Client: The target is a probable chorismate pyruvate-lyase from Burkholderiaceae: MSRALHSPWQWHVPRIDLSHTHWLTDSGSLTQKLKNHCQHFSVQRINQLSSPLSLSETIPMQLPRGRSVLQRQVLLICNGVPAVFAHTVTPIERVGRDWPFFNQLGNRALGVALFSNPLIRRDSFEYTRLCSQDDLYQMAQRALNGHGFDIALPSHLWARRCVFTHTRHANSRMMVTEVMLPSVYALQPTP

The starting design is a 65-residue minibinder: DQEIREKFEKLLKLMMSRPFDPLKATPDESLEHAKTVAKENGLPVDSDFAFAVAMDMVREAKEAQ

Backbone model:
Amino acid sequence: MSRALHSPWQWHVPRIDLSHTHWLTDSGSLTQKLKNHCQHFSVQRINQLSSPLSLSETIPMQLPRGRSVLQRQVLLICNGVPAVFAHTVTPIERVGRDWPFFNQLGNRALGVALFSNPLIRRDSFEYTRLCSQDDLYQMAQRALNGHGFDIALPSHLWARRCVFTHTRHANSRMMVTEVMLPSVYALQPTP
Amino acid sequence: DQEIREKFEKLLKLMMSRPFDPLKATPDESLEHAKTVAKENGLPVDSDFAFAVAMDMVREAKEAQ
């Protein structure tokens, strides 16, 4: 099935309000940052299933379009309100060796496994501004609707993505894409 | 960041030094092993951290095959 047209990914830091930019550009764990900005943090798994790799993901993953990947989507929830929609892909044929227990993550935050391990290297972020015609925007909207969140999304959403590689597996790659939902920008550091 | 990565390395090393078979253990057994070793050594016992270290212990064991 052909992919819909999508907004291009860019390496340059978006020129937006500085109070919003730090959510896109922070090099640390987004999960840990969210935990430091809310009283109650939780993860809602949306799905975890086999999926074909999309065209926009081929270059960063260094894999052909349509390659079977394990796809995981979650909402990162702060004080009962979804703040981030996360979409993760990794090649399905190596997931058991490269990322054991991935299928048993449940509602755990994947970011802890990625950022706390000194053998995992993270590539530079890419950024995009999603519109309502982008697959990721529509996936975020469906995730919200399907889990009972009545949230009106703005016409555009910022997203970032990066690839993680385990240094002992030259070809192991896991790409995490994070779509910033409107509520994330209102979060304040907890005392 | 550096502090949590140091704790990760410490817990992983301690888990690998114990009699435990990561290749035959279930994910729950590996998680409980991580929590037990972490508690005995004053390391983080939260489920996300323990799971992350247990995951890498199993990965290391599979690499050695």

How does it sit on the target?

Consultant: All structures and binding effects here are inferred by computation, and none is measured. The binder's third helix supplies most of the interface. Its Phe51, Met55 and Val58 cover a patch around target Pro100 and Phe101, while its Asp56 and Arg59 hydrogen-bond to target His166. The second helix also reaches target Phe101, and the first lies against the target loop around Pro118.

Client: What does K62M do? In the third helix, binder Lys62 hydrogen-bonds to the backbone of target Gly96.

Consultant: Predicted binding is about the same, so the starting design remains the incumbent, the best so far. Methionine gives up the hydrogen bond and rests against target Arg97, which may be an even trade.

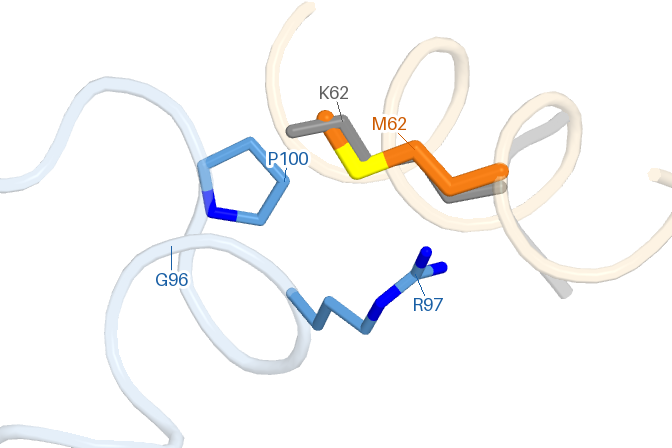
K62M near target Gly96, Arg97 and Pro100, with the old side chain gray, the new one orange and target residues blue. The close-ups each come from a single predicted structure, whose polar contacts are dashed; the description keeps to bonds found in a majority of the models.

Client: And V58E? Binder Val58, a turn earlier, lies against target Pro100 and Phe101.

Consultant: It is expected to neither help nor hurt, and the incumbent stays. Glutamate touches the same pair, perhaps using the nonpolar stem of its side chain.

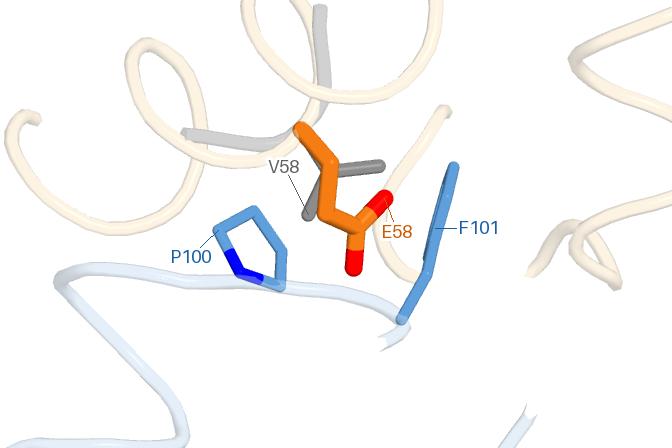
V58E beside target Pro100 and Phe101.

Client: What about R5Q/F8S/F49E? In the binder's first helix, Arg5 hydrogen-bonds to the backbone of target Phe115, Asn117 and Pro118, and Phe8 covers target Ser116 through Pro118. Binder Phe49, in the third, grazes target Val112 and Ser116.

Consultant: This design is far less likely to bind, by the model, and is dropped. No reliable placement on the target emerges. Losing two aromatic rings and the arginine could disturb the interface or the binder's fold, but their effects cannot be separated.

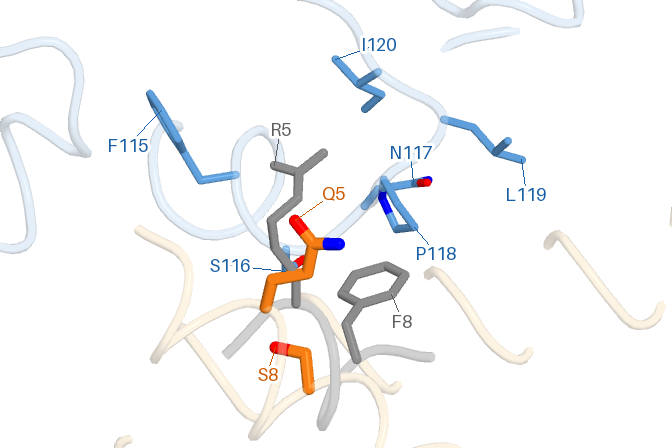
R5Q/F8S along target Phe115 through Ile120.

Client: How does P27M fare? Binder Pro27, in the second helix, touches target Phe101 and Gln104.

Consultant: It is predicted to stabilize the complex and becomes the incumbent. Met27 keeps both contacts, and its backbone hydrogen-bonds to target Gln104. Proline lacks a backbone NH, so restoring one may explain the gain. Elsewhere, binder Glu9 gains a salt bridge to target Arg168.

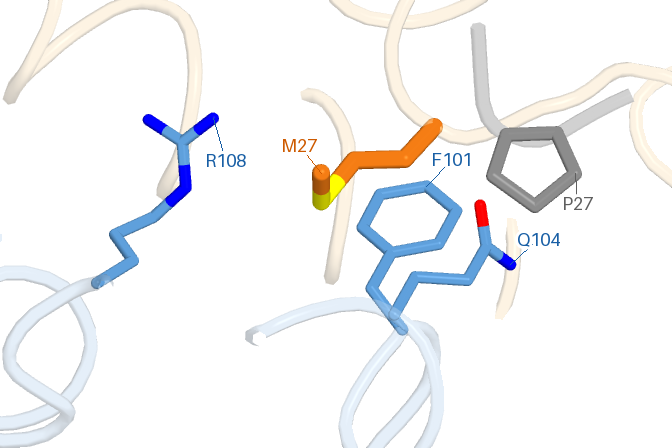
P27M with target Phe101, Gln104 and Arg108.

Client: What about F51H/A52G/E60D in the third helix? Binder Phe51 now contacts target Phe101, Arg108 and Ala113. Binder Ala52 meets target Ser116 and Asn117, and binder Glu60 just reaches target Arg168 and His169.

Consultant: The set is predicted to weaken binding greatly and is not kept. Histidine touches target Phe101, Val112 and Ala113, while glycine and aspartate make only glancing contact. A more polar ring on a hydrophobic patch and a helix loosened by glycine are plausible causes, though neither is isolated.

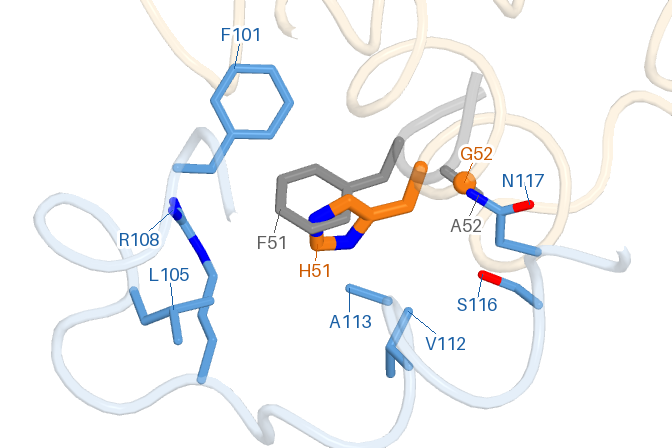
F51H/A52G among target Phe101, Val112, Ala113, Ser116 and Asn117.

Client: And R59P? Binder Arg59 lies against target Pro100, His166 and His169, hydrogen-bonding to His166 and the backbone of target Asp98.

Consultant: It is predicted to destabilize the complex severely, so arginine stays. The model finds no convincing bound arrangement. Proline cannot supply those hydrogen bonds and probably distorts the third helix too.

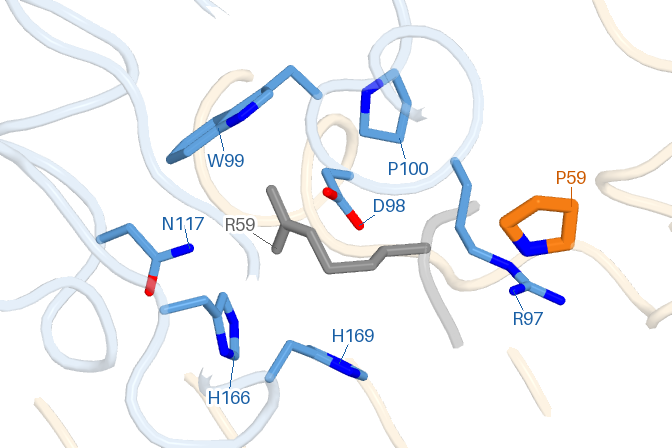
R59P laid onto the earlier design's pose, near target Asp98, Pro100, His166 and His169.

Client: What if R59V replaces that same hydrogen-bonding arginine?

Consultant: That design is predicted to bind worse and is set aside. Valine retains only the contact with target Pro100. Since it lacks proline's backbone constraint, the loss suggests that arginine's reach and polar tip matter in themselves.

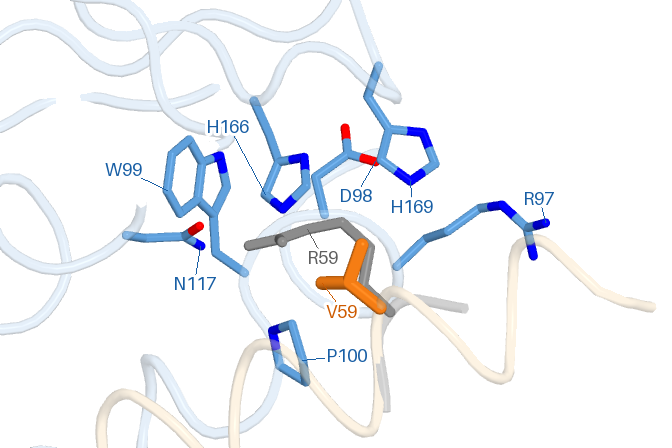
R59V near target Asp98, Pro100, His166 and His169.

Client: What does E9Q do? Binder Glu9, in the first helix, has that salt bridge to target Arg168.

Consultant: Modelled binding is essentially unchanged, and the incumbent stands. Glutamine settles against target Pro118, while binder Arg5 regains a hydrogen bond to the backbone of target Phe115. The bridge seems dispensable, or else these shifts compensate.

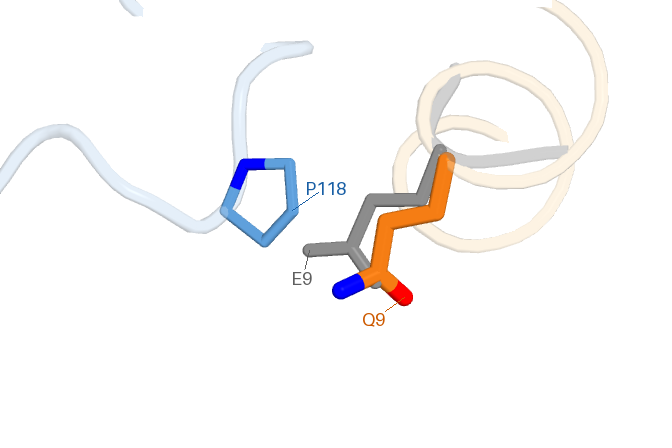
E9Q beside target Pro118, with the old binder laid onto the new pose.

Client: And R5V? In the incumbent, binder Arg5 rests on target Pro118 and Leu119, close to target Arg168.

Consultant: This replacement is predicted to strengthen binding and joins P27M in the incumbent. Valine still touches target Pro118, and binder Glu60 and Glu63 gain hydrogen bonds to target His169. A compact nonpolar group probably suits the proline ring while removing repulsion between the two arginines.

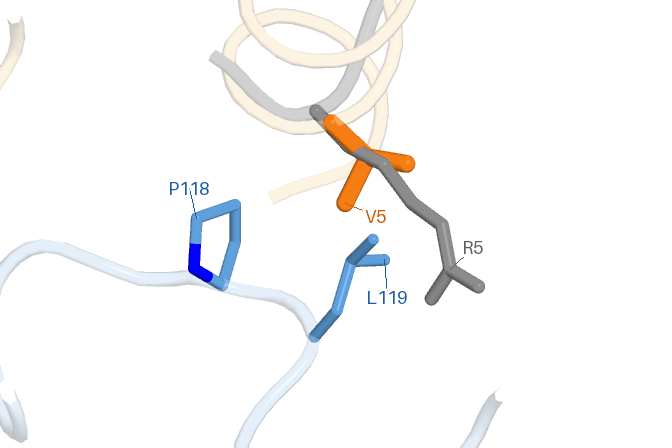
R5V beside target Pro118 and Leu119.

Client: How about E60I? Binder Glu60 now touches target His169 and hydrogen-bonds to it.

Consultant: It is expected to hurt, so glutamate stays. Isoleucine finds no lasting contact with the target. Its side chain cannot hydrogen-bond, which likely makes it a poor partner for the histidine.

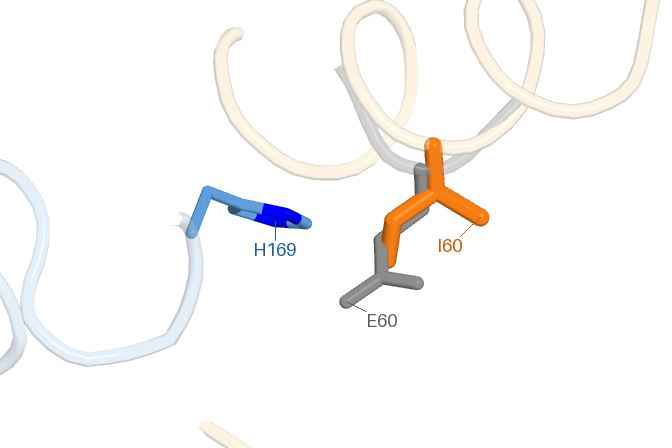
E60I near target His169.

Client: What does R59P do in this incumbent, where binder Arg59 still hydrogen-bonds to target Asp98 and His166?

Consultant: Again the design is predicted to bind far worse and is discarded. This time it has a modelled placement, but proline makes no persistent contact, and binder Phe51 and Met55 lose packing around target Trp99 through Phe101. The disruption appears to spread along the helix.

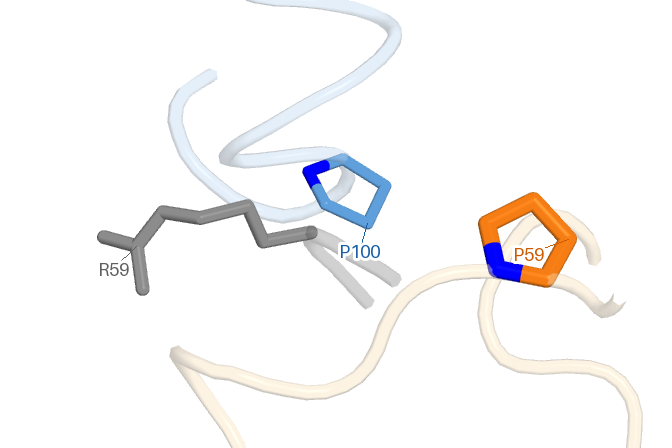
R59P near target Pro100, with the old binder laid onto the new pose.

Client: What about I4K/P44N/V53A? Binder Ile4, in the first helix, brushes target Pro118. Binder Pro44, in a loop, and Val53, in the third helix, have no regular target partner.

Consultant: The design is more likely to bind, by the model, and all three replacements enter the incumbent. Lys4 packs against target Pro118, while Asn44 and Ala53 remain out of steady contact. Lysine's long hydrocarbon stem may contribute, but the other two could act through the binder's fold, so none gets individual credit.

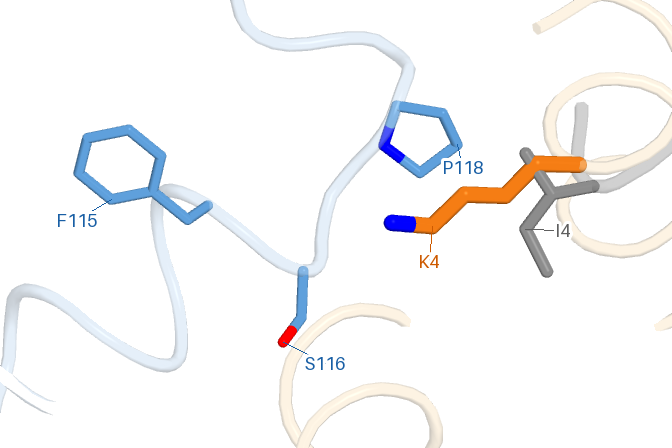
I4K with target Phe115, Ser116 and Pro118.

Client: And S30Q/M55F/V58L? Binder Ser30, in the second helix, and Met55 and Val58, in the third, all touch target Phe101. The valine also touches target Pro100.

Consultant: Together they are expected to hurt a great deal, and the incumbent holds. Phenylalanine spans target Trp99, Pro100 and Phe101, but glutamine disengages and leucine keeps only Pro100. Binder Glu60 and Lys62 also lose hydrogen bonds. Three larger side chains may overcrowd one patch.

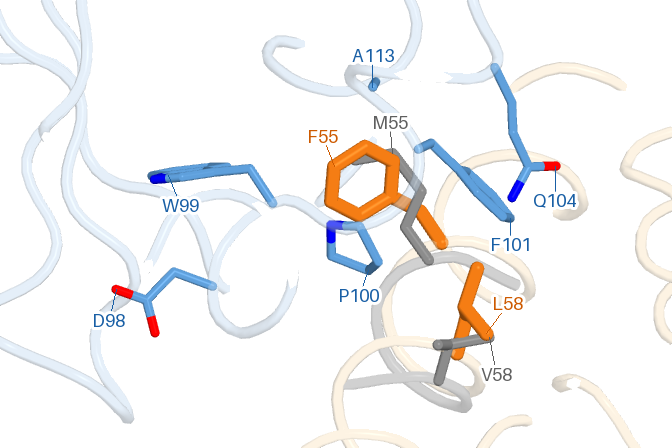
M55F/V58L around target Trp99, Pro100 and Phe101.

Client: How does F8L/E9L/S30K fare? Binder Phe8 covers target Asn117 through Leu119, binder Glu9 pairs with target Arg168, and binder Ser30 meets target Phe101.

Consultant: It is predicted to weaken binding and is not carried forward. Leu8 keeps target Pro118 and Leu119, Leu9 trades the salt bridge for contact with that same Leu119, and Lys30 has no steady partner. Binder Met27 and Val58 also come off target Phe101. Poorer coverage of that ring may be responsible, though no single replacement can be blamed.

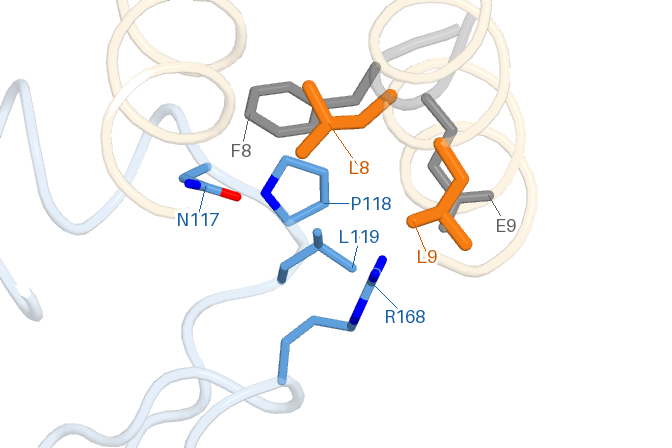
F8L/E9L with target Asn117, Pro118, Leu119 and Arg168.

Client: What about M27W? Binder Met27 now lies against target Phe101, Gln104 and Arg108.

Consultant: It is predicted to destabilize the complex, so methionine stays. Tryptophan touches only target Phe101, binder Ser30 loses that ring, and binder Asp28 loses a salt bridge to target Arg108. The bulky, rigid indole probably displaces its neighbors.

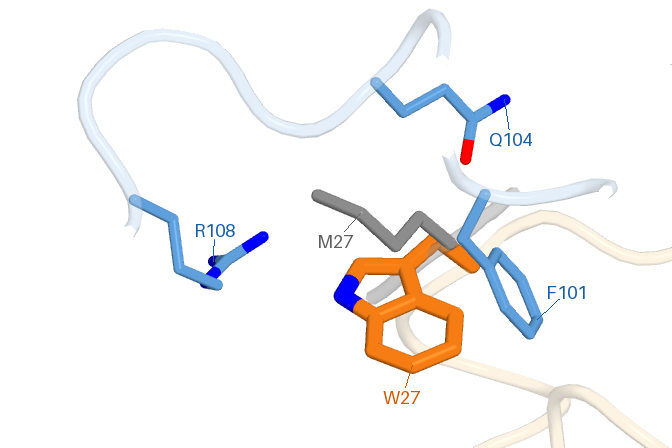
M27W with target Phe101, Gln104 and Arg108.

Client: And D28Q, in the second helix, where binder Asp28 pairs with target Arg108?

Consultant: Predicted binding holds level, leaving the incumbent in place. Glutamine makes no sustained target contact. The salt bridge apparently adds little, so its loss alone is unlikely to explain the tryptophan result.

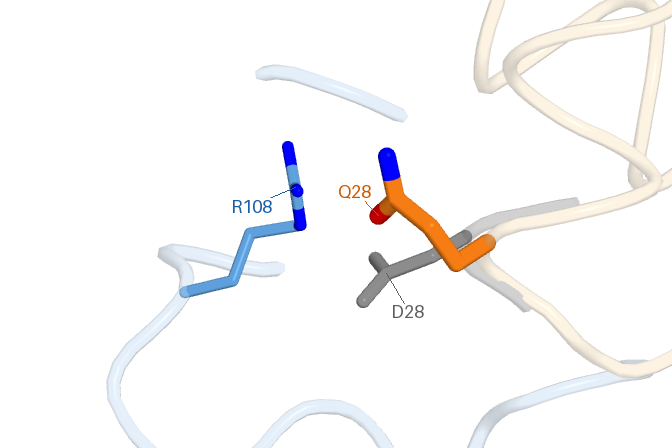
D28Q near target Arg108.

Client: What does M27L do at the methionine touching target Phe101, Gln104 and Arg108?

Consultant: The design is predicted to bind about equally well, and methionine is retained. Leucine touches target Phe101 and Gln104, with a backbone hydrogen bond to the latter. A flexible, medium-sized nonpolar residue seems to suffice.

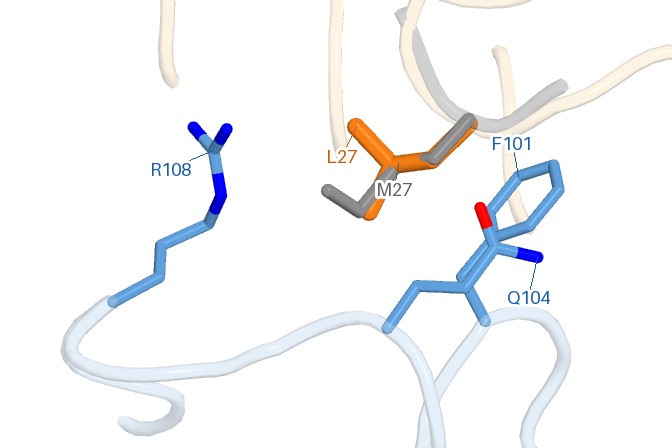
M27L with target Phe101, Gln104 and Arg108.

Client: What about M55F alone? Binder Met55 rests against target Phe101.

Consultant: It is less likely to bind, by the model, and is dropped. The new ring reaches target Trp99, Pro100, Phe101 and Ala113, but binder Phe51 loses target Leu105. The added contacts may come at the cost of fit. The setback is smaller than with S30Q/M55F/V58L, suggesting that one or both companion replacements add harm there.

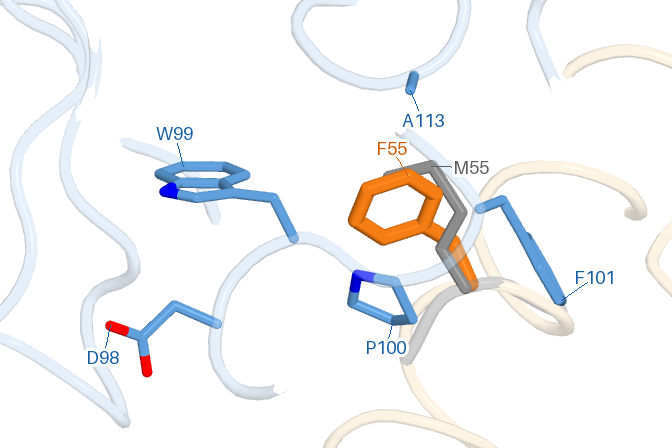
M55F among target Trp99, Pro100, Phe101 and Ala113.

Client: Which design is best overall?

Consultant: The incumbent carrying I4K/R5V/P27M/P44N/V53A. It is predicted to bind far better than the start, and its interface is modelled with confidence.

Its sequence is: DQEKVEKFEKLLKLMMSRPFDPLKATMDESLEHAKTVAKENGLNVDSDFAFAAAMDMVREAKEAQ

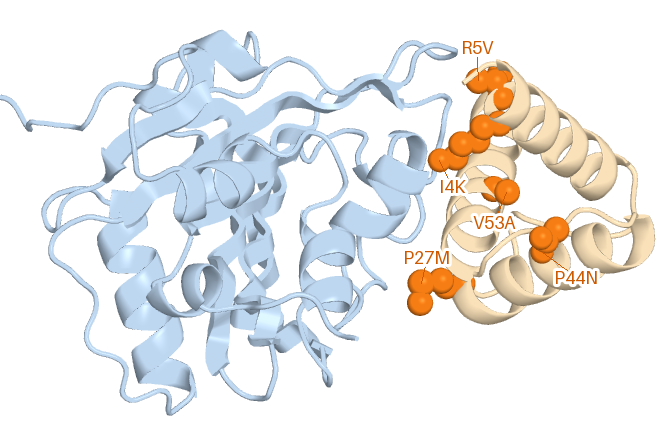
The whole final complex, with the target pale blue, the binder pale orange and side chains that differ from the start as orange spheres.

Client: So what does this target want from a binder?

Consultant: The predictions favor an intact third helix and closely fitted packing around target Phe101, supplied by binder Met27, Ser30, Phe51, Met55 and Val58. Binder position 27 suits methionine or leucine, 55 prefers methionine to phenylalanine, and 58 tolerates glutamate. The case for keeping binder Phe8, Ser30, Phe51 and Ala52 is less certain, since they change only in combinations.

Around target His166 and His169, the predictions favor hydrogen-bonding side chains, especially binder Arg59 and Glu60. Binder Asp56 also bonds there but is never varied. Target Pro118 appears to want nonpolar contact, from binder Val5, Phe8 and perhaps the stem of Lys4. The salt bridges from binder Glu9 and Asp28, and the hydrogen bond from binder Lys62, each look dispensable.

By the model, the things to avoid in the binder are proline or valine at 59, isoleucine at 60, arginine at 5 near target Arg168, proline at 27, and bulky aromatic rings at 27 or 55, even where they touch more of the target.